Scientist: The target is a carboxypeptidase-like regulatory domain-containing protein from Chitinophagaceae, possibly just one domain of it: MQNKQLLFVLLILFFSSRGIAQADSRTLTGIVTTEHGTPIEGVSVQIKGKRYFSGSQADGIYYIPVKESDSVLVFRYAGYNTQEVKITGEREYNISLRKKTPQFASSFR

The starting binder is a nanobody: DVQLQASGGGSVQAGGSLRLSCVASQNIFKFPVMGWYRQVPGSQRERVALIAGDLTRYAGSVEGRFTISRDNAKNSIYLQMNNLKPEDSAVYYCRANNSGSYWGQGTQVTVSS

This is the structural model for those sequences.
């Protein structure tokens, strides 16, 4: 009795989500650069709230699979300000990172 | 408010050349990444060429025939298209990226055999 109810509920959930699930995963791409257009290798690209990462390649290009429920990409690179980008309907997101403002130890007594 | 004006399209015979121009309403120094895309009716826009700093990247189908360039003094990017083929026929769009993404209106390229 419980197994039949569980199977019926699982079948309903499958059918209810099937049309959306076919469009649920796609691969986003783009290039990560400095503000001057220099490509940056090794930038961490992450879907906000998830553990897995992609990275930018030697030419600054990255690929990251996303689901329709994903809404924000996070770009991190040491020495640069982290940037969050809202996922819209586009497949290509080109990102420029800004260097952090350095704190200079310009004076000692 | 960013406006991109693409021009230079036209009709040529296969093997011919065209040069596309894209003029920005603002200083293109503000756009770290710019590029050219093309679209045939019923298909998605596809990247043809991209320029970012000293890096240029091309679609495999146009590599060796097309050259993207940037002229900051004229607020323009260009696409030199050589040895054109009928499969290069499309509407060509320029794109510029900074914190936003901006598209020009298209310019038609038609290559007859």
């Amino acid at each position: 009795m419980q197994n039949k109810q569980l199977l019926f509920v699982l079948l309903i959930l499958f059918f209810s989500s099937r049309g959306i699930a076919q469009a649920d995963s796609r691969t986003l791409t783009g290039i990560v650069t400095t503000e001057h257009g220099t490509p940056i290798e090794g930038v961490s690209v992450q879907i906000k709230g998830k553990r897995y990462f992609s990275g930018s390649q030697a030419d600054g290009i990255y690929y990251i699979p996303v689901k329709e429920s994903d809404s924000v990409l996070v770009f991190r690179y040491a020495g640069y300000n982290t940037q969050e980008v809202k996922i819209t309907g586009e497949r290509e997101y080109n990102i420029s990172l800004r260097k952090k403002t350095p704190q200079f130890a310009s004076s000692f007594r | 408010d960013v406006q991109l004006q693409a021009s230079g399209g036209g009709s040529v015979q296969a093997g011919g050349s065209l040069r596309l121009s894209c003029v920005a309403s603002q200083n293109i120094f503000k756009f770290p990444v710019m590029g050219w895309y093309r679209q045939v009716p019923g298909s998605q826009r596809e990247r043809v060429a991209l320029i970012a700093g000293d890096l240029t990247r091309y679609a495999g189908s146009v590599e060796g025939r097309f050259t993207i360039s940037r002229d900051n003094a004229k607020n323009s990017i260009y696409l030199q298209m050589n040895n054109l083929k009928p499969e290069d026929s499309a509407v060509y769009y320029c794109r510029a990226n900074n914190s936003g993404s901006y598209w020009g209106q298209g310019t038609q390229v038609t290559v007859s055999s």

Where is the site?

Colleague: It spans the target's strand residues I31, T33, I61, Y63, Q83 and I95 to L97, and loop residues T34 to G37, P39, G89 to E92, N94 and R98. Numbering is sequential along each chain, with no antibody scheme. All structures and outcomes here are computed, and none has experimental support. The starting nanobody, our initial parent sequence, has no reliable pose on the target.

Scientist: What does N to Q at position 97, in the binder's CDR3, do?

Colleague: It is predicted to weaken binding. The amide reaches one carbon further, but neither version docks convincingly, so contacts offer no explanation.

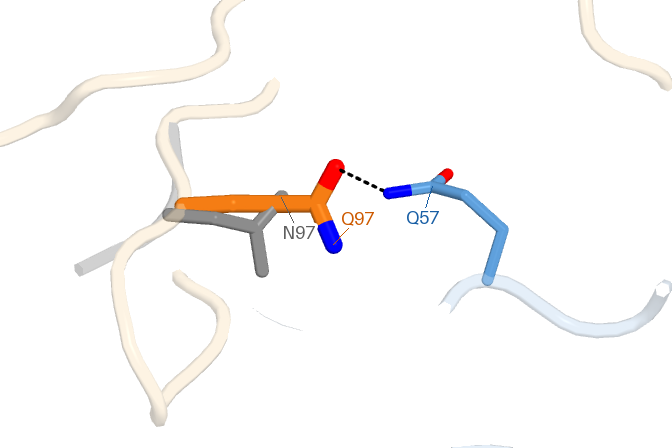
N to Q at position 97 near target Q57, with the old binder laid onto the new pose; old side chains are gray, new ones orange and target residues blue. Each close-up shows one of several predicted models, with close polar atoms joined by dashes; the description keeps to bonds found in a majority of the models.

Scientist: And P to G at position 32, in CDR1?

Colleague: That mutant scores below the parent sequence. Glycine frees a backbone that proline restrains, though with both poses uncertain, flexibility is only a possible cause.

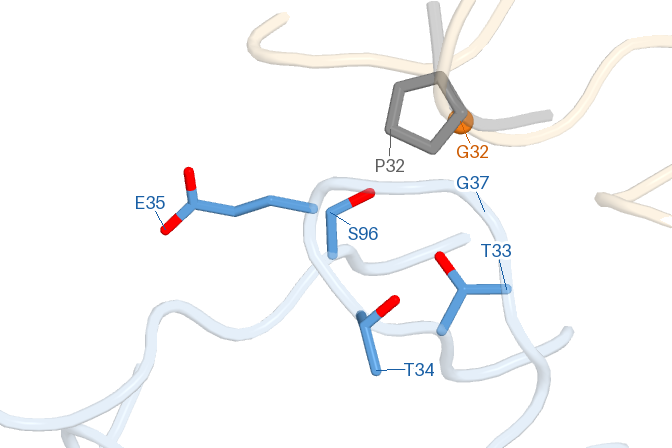
P to G at position 32, with target T33, E35 and S96.

Scientist: What about V to I at position 33, next door?

Colleague: It is predicted to bind more tightly, and becomes the parent sequence. A credible pose appears, with the binder's I33 against target I31, T33, N94 and I95. The extra carbon probably helps fill this partly hydrophobic patch.

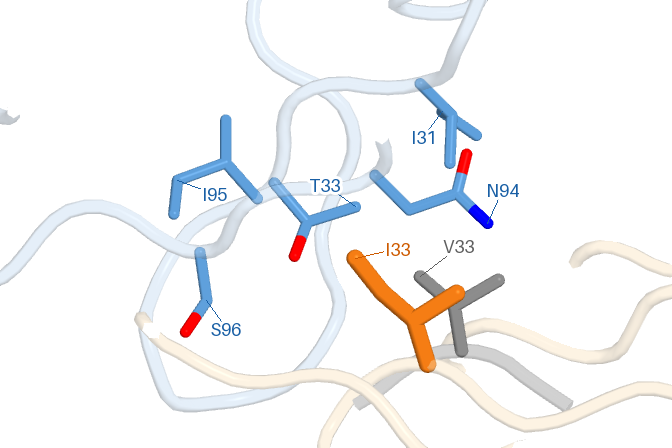
V to I at position 33, with target I31, T33, N94 and I95.

Scientist: How does L to F at position 50, in CDR2, fare?

Colleague: It comes out behind in the prediction. The binder's L50 rests on target I31, while the mutant has no dependable pose. A rigid aromatic ring may not fit where leucine does.

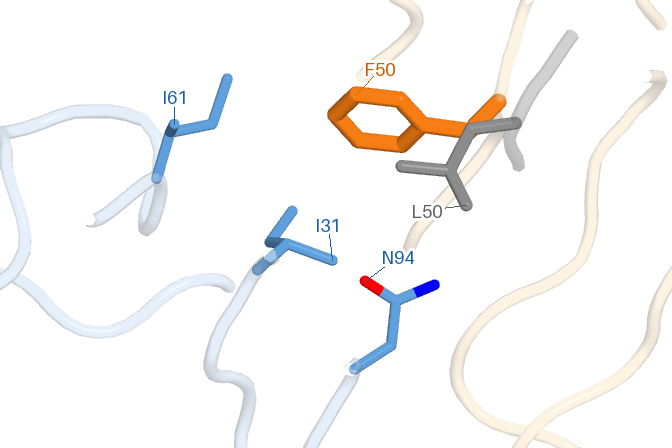
L to F at position 50, with target I31, I61 and N94.

Scientist: Suppose we make P to N at position 32.

Colleague: That is expected to hurt badly. In the parent sequence, P32 lies against target E35 and S96; with asparagine, the docking becomes uncertain. A polar amide apparently cannot replace the ring's packing or its hold on the loop.

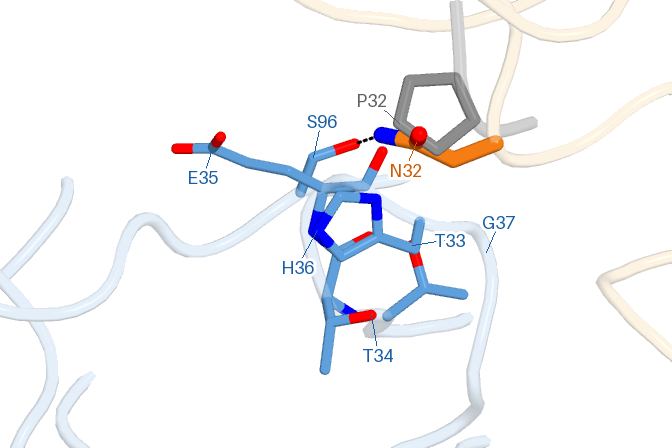
P to N at position 32, with target E35, H36 and S96.

Scientist: What happens with A to G at position 52, in CDR2?

Colleague: The mutant is predicted to bind more weakly. The binder's A52 only grazes target I31, T33 and G37, yet without its methyl there is no clear pose. It may fill a small gap or steady the loop.

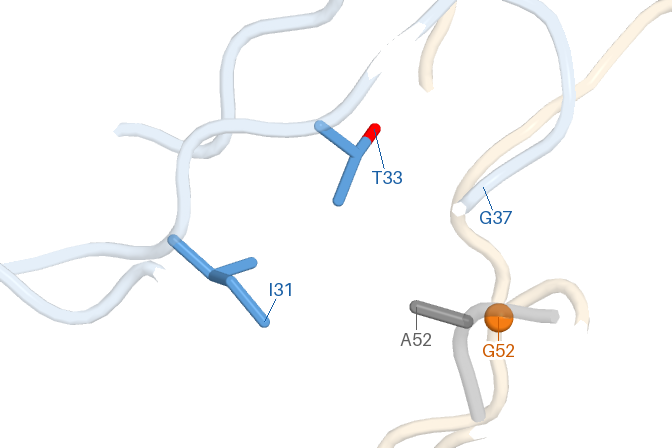
A to G at position 52, with target I31, T33 and G37.

Scientist: And P to G at position 32, now with I33 beside it?

Colleague: It scores far below the parent sequence. This time there is a defined pose to lose, including proline's contact with target E35 and S96, and the mutant loses it. Both replacements suggest that the ring matters.

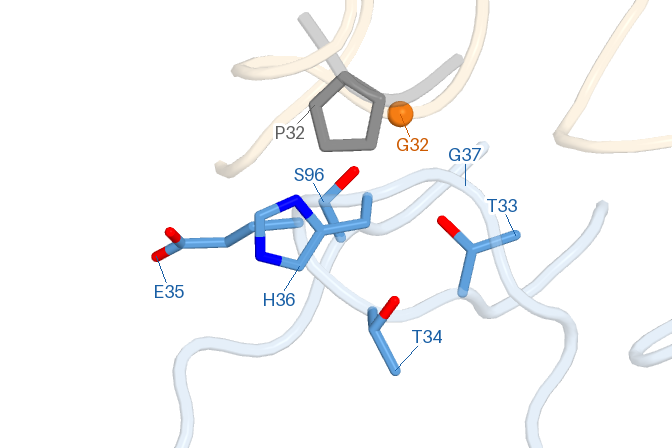
P to G at position 32, with target T33, E35 and S96.

Scientist: Take two CDR3 changes together: N to D at position 98 and S to L at position 99.

Colleague: The pair is predicted to weaken binding. The binder's N98 hydrogen-bonds through its backbone to target S96, and its S99 brushes target Q83, I95 and S96. The mutant cannot be placed reliably. The new charge, the added bulk or both could be responsible.

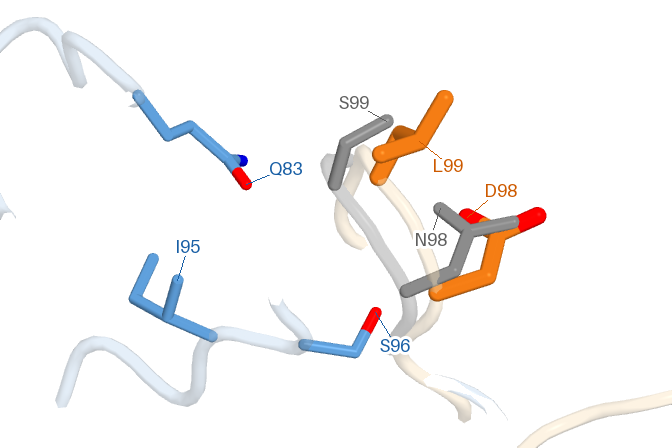
N to D at position 98 and S to L at position 99, with target Q83, I95 and S96.

Scientist: What about G to S at position 53, in CDR2, with S to Y at position 99?

Colleague: This mutant comes out ahead in the prediction, and both changes carry forward. Binder position 53 trades a backbone hydrogen bond with target G37 for packing against it. The binder's Y99 lies against target E35 and R98, whose long side chains plausibly suit a broad ring. Neither change can take sole credit.

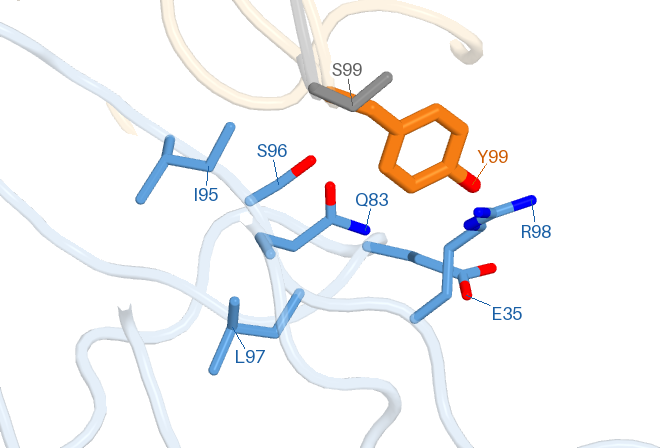
S to Y at position 99, with target E35, S96 and R98.

Scientist: Next, L to N at position 55, in CDR2, with G to D at position 100, in CDR3?

Colleague: Predicted binding is about the same, so the parent sequence stays. The binder's L55 skims target I31, P39 and D59, whereas N55 settles on P39. Position 100 makes no lasting contact either way, and the binder's Y99 loses its packing on target E35. Gains and losses may cancel.

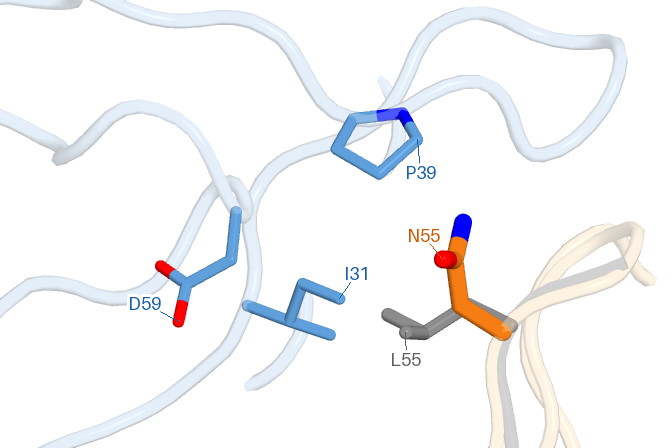
L to N at position 55, with target I31, P39 and D59.

Scientist: Does Y to F at position 99 make a difference?

Colleague: It is expected to hurt. The binder's F99 still meets target E35 and R98, and even adds a backbone hydrogen bond to target Q83, so contacts don't explain the drop. Tyrosine's hydroxyl may simply suit these charged surroundings better.

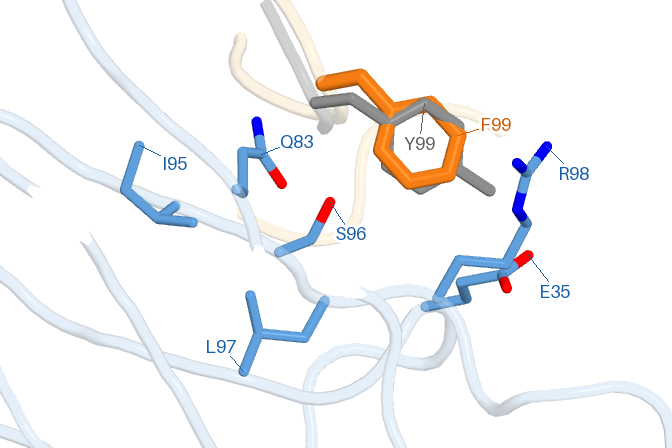
Y to F at position 99, with target E35, Q83 and R98.

Scientist: And S to I at position 53?

Colleague: The mutant is predicted to bind much more weakly. The binder's S53 sits against target G37, and isoleucine leaves no trustworthy pose. So close to the target's backbone, there is probably little room for a bulky, branched side chain.

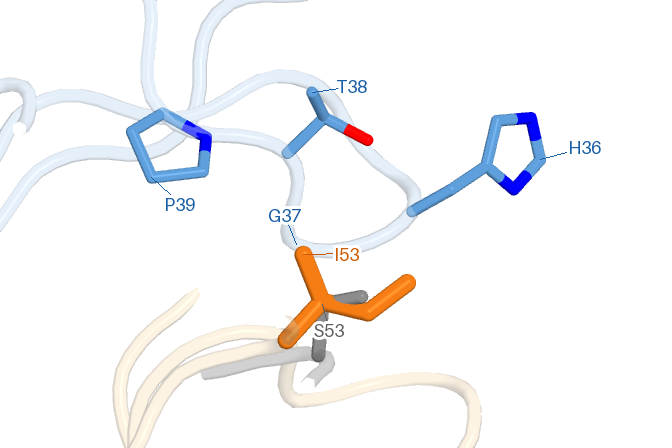
S to I at position 53, with target H36, G37 and P39.

Scientist: How about L to H at position 55?

Colleague: It is predicted to strengthen binding, so H55 joins the parent sequence. Leucine's glancing contacts give way to packing on target P39. Asparagine reaches that proline too, without a net gain in its paired mutant, so histidine's flat ring may be the better match.

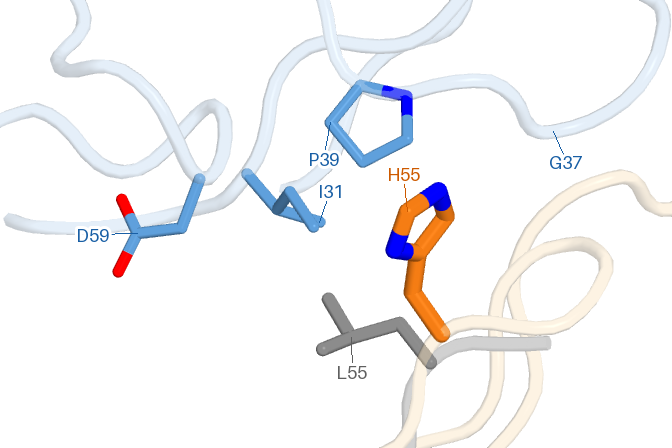
L to H at position 55, with target I31, P39 and D59.

Scientist: What follows from H to M at position 55 with R to H at position 95, in CDR3?

Colleague: That mutant falls far behind in the prediction. The binder's M55 contacts target I31 as well as P39. Its R95 has a salt bridge to target E90 and a hydrogen bond to the backbone of target E92, while H95 merely brushes target N94.

Nearby, the binder's R45 takes up the salt bridge, its W103 goes from hydrogen bonding to packing on target E90, and its N97 shifts a hydrogen bond to target N94's backbone. The loss cannot be pinned on either change.

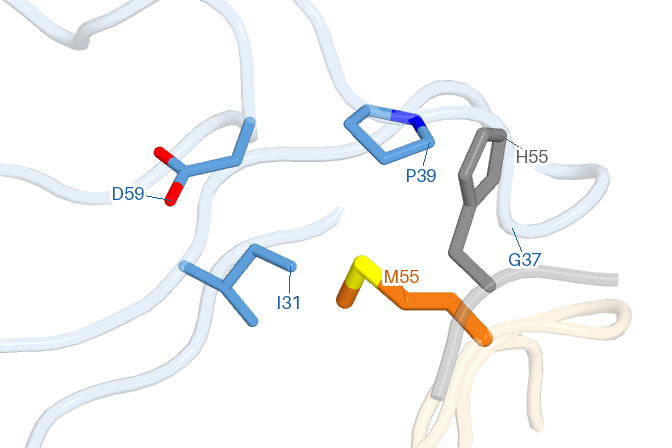
H to M at position 55, with target I31, G37 and P39.

Scientist: And P to G at position 32 with H to V at position 55?

Colleague: It scores far below the parent sequence. No convincing pose remains to preserve the binder's P32 against target E35 and S96, or its position 55 against target P39. Glycine at 32 is unfavorable by itself, so this says little about valine.

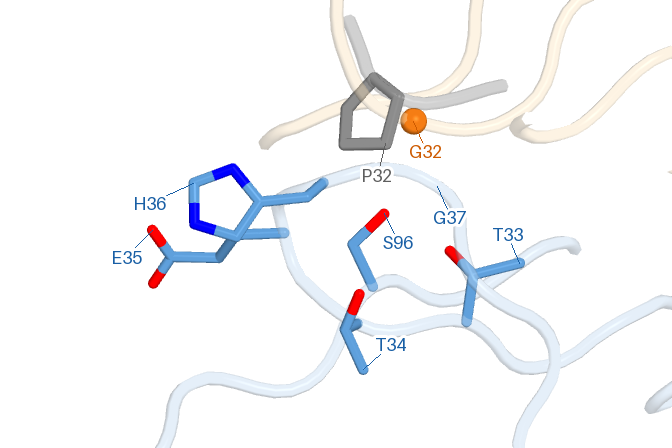
P to G at position 32, with target T33, E35 and S96.

Scientist: What does D to S at position 54, in CDR2, do?

Colleague: It comes out roughly level in the prediction and isn't kept. Neither side chain makes steady contact with the target, which may be why removing the charge matters so little.

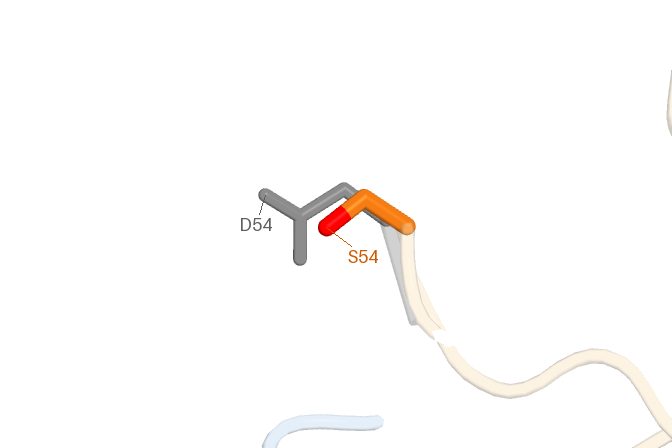
D to S at position 54, with no target residue close enough to draw.

Scientist: And F to S at position 29, in CDR1?

Colleague: That is expected to help, and it carries forward. Neither residue engages the target steadily, but the binder's N97 gains a hydrogen bond to target N94's backbone. Any benefit seems indirect, perhaps through how the loops settle.

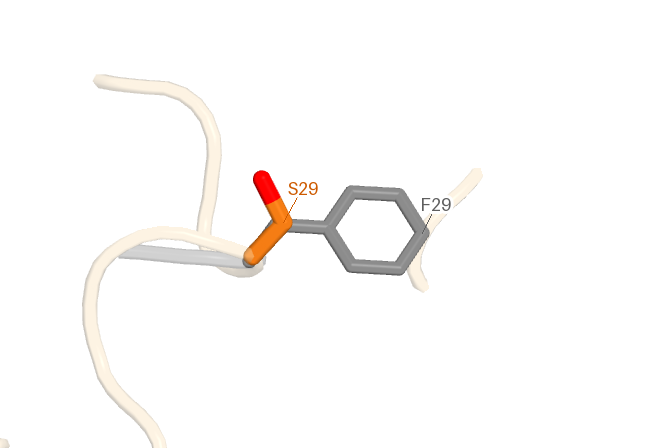
F to S at position 29, with no target residue close enough to draw.

Scientist: What about R to N at position 95?

Colleague: It is predicted to bind more tightly and becomes the parent sequence. The binder's N95 only grazes target N94, giving up arginine's bonds to target E90 and E92. Binder N97 loses its hydrogen bonds to target N94, and binder W103 its hydrogen bond to target E90.

The binder's R45 picks up the E90 salt bridge, but it also does so in the unfavorable H95 and M55 mutant. The contacts therefore don't explain the gain.

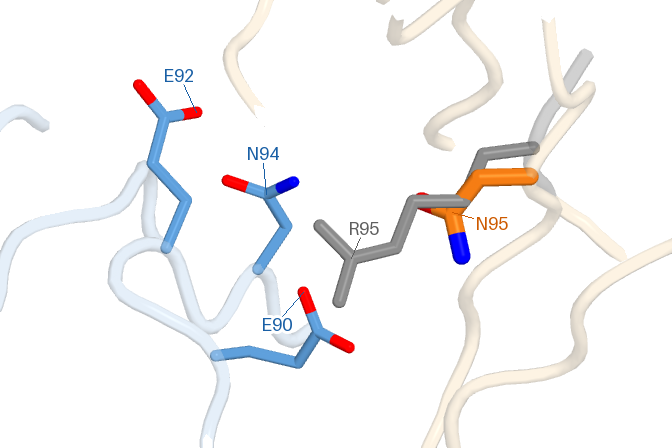
R to N at position 95, with target E90, E92 and N94.

Scientist: And Y to H at position 99?

Colleague: It is predicted to weaken binding sharply. In this parent sequence, Y99 hydrogen-bonds to target E35 and packs against target E35, S96 and R98. Histidine loses the E35 bond and S96 packing, while keeping a backbone bond to target Q83. It adds a hydrogen bond to target R98, and binder R57 gains one to target Y63. With phenylalanine also falling short, tyrosine's combination of ring and hydroxyl seems to matter.

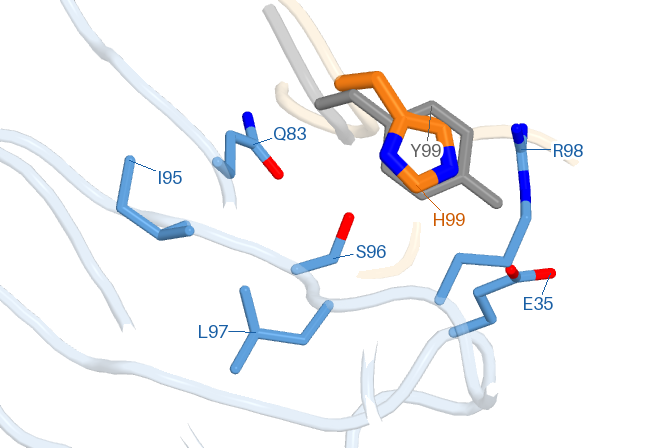
Y to H at position 99, with target E35, S96 and R98.

Scientist: Which design is best overall?

Colleague: The one carrying S29, I33, S53, H55, N95 and Y99, which comes out far ahead of the start in the prediction and has a confidently modelled interface: DVQLQASGGGSVQAGGSLRLSCVASQNISKFPIMGWYRQVPGSQRERVALIASDHTRYAGSVEGRFTISRDNAKNSIYLQMNNLKPEDSAVYYCNANNYGSYWGQGTQVTVSS

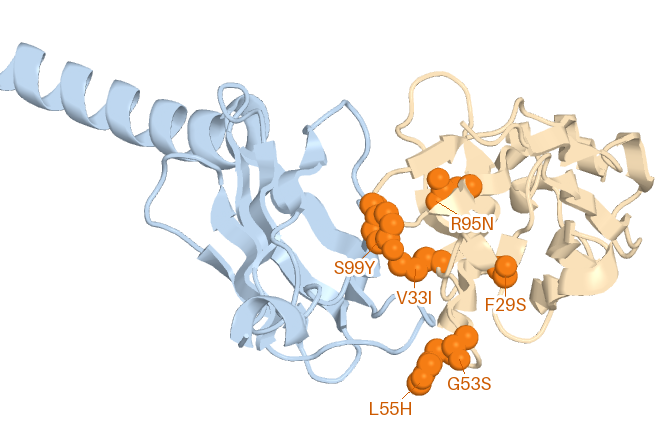
The whole final complex, with the target pale blue, the binder pale orange and side chains that differ from the start as orange spheres.

Scientist: So what does this target want from a binder?

Colleague: The predictions favor aliphatic side chains at binder positions 33 and 50, isoleucine and leucine, against the patch around target I31. They favor proline at 32 and tyrosine at 99, both against target E35 and S96, with the backbone of binder N98 bonded to S96. In CDR2, small A52 and S53 suit target G37, and the H55 ring suits target P39. Away from the main contacts, the binder's S29 and N95 are preferred, for unclear reasons.

The binder's framework also carries the modelled interface, though no mutant probes these positions. Its R45, E46 and R47 form salt bridges with target E90, R91 and E92 respectively, supported by its Y37, Q44 and W103.

The predictions argue against glycine or asparagine at binder position 32, phenylalanine at 50, glycine at 52, a bulky branch at 53, and replacing tyrosine with phenylalanine or histidine at 99, even where the replacement adds a hydrogen bond.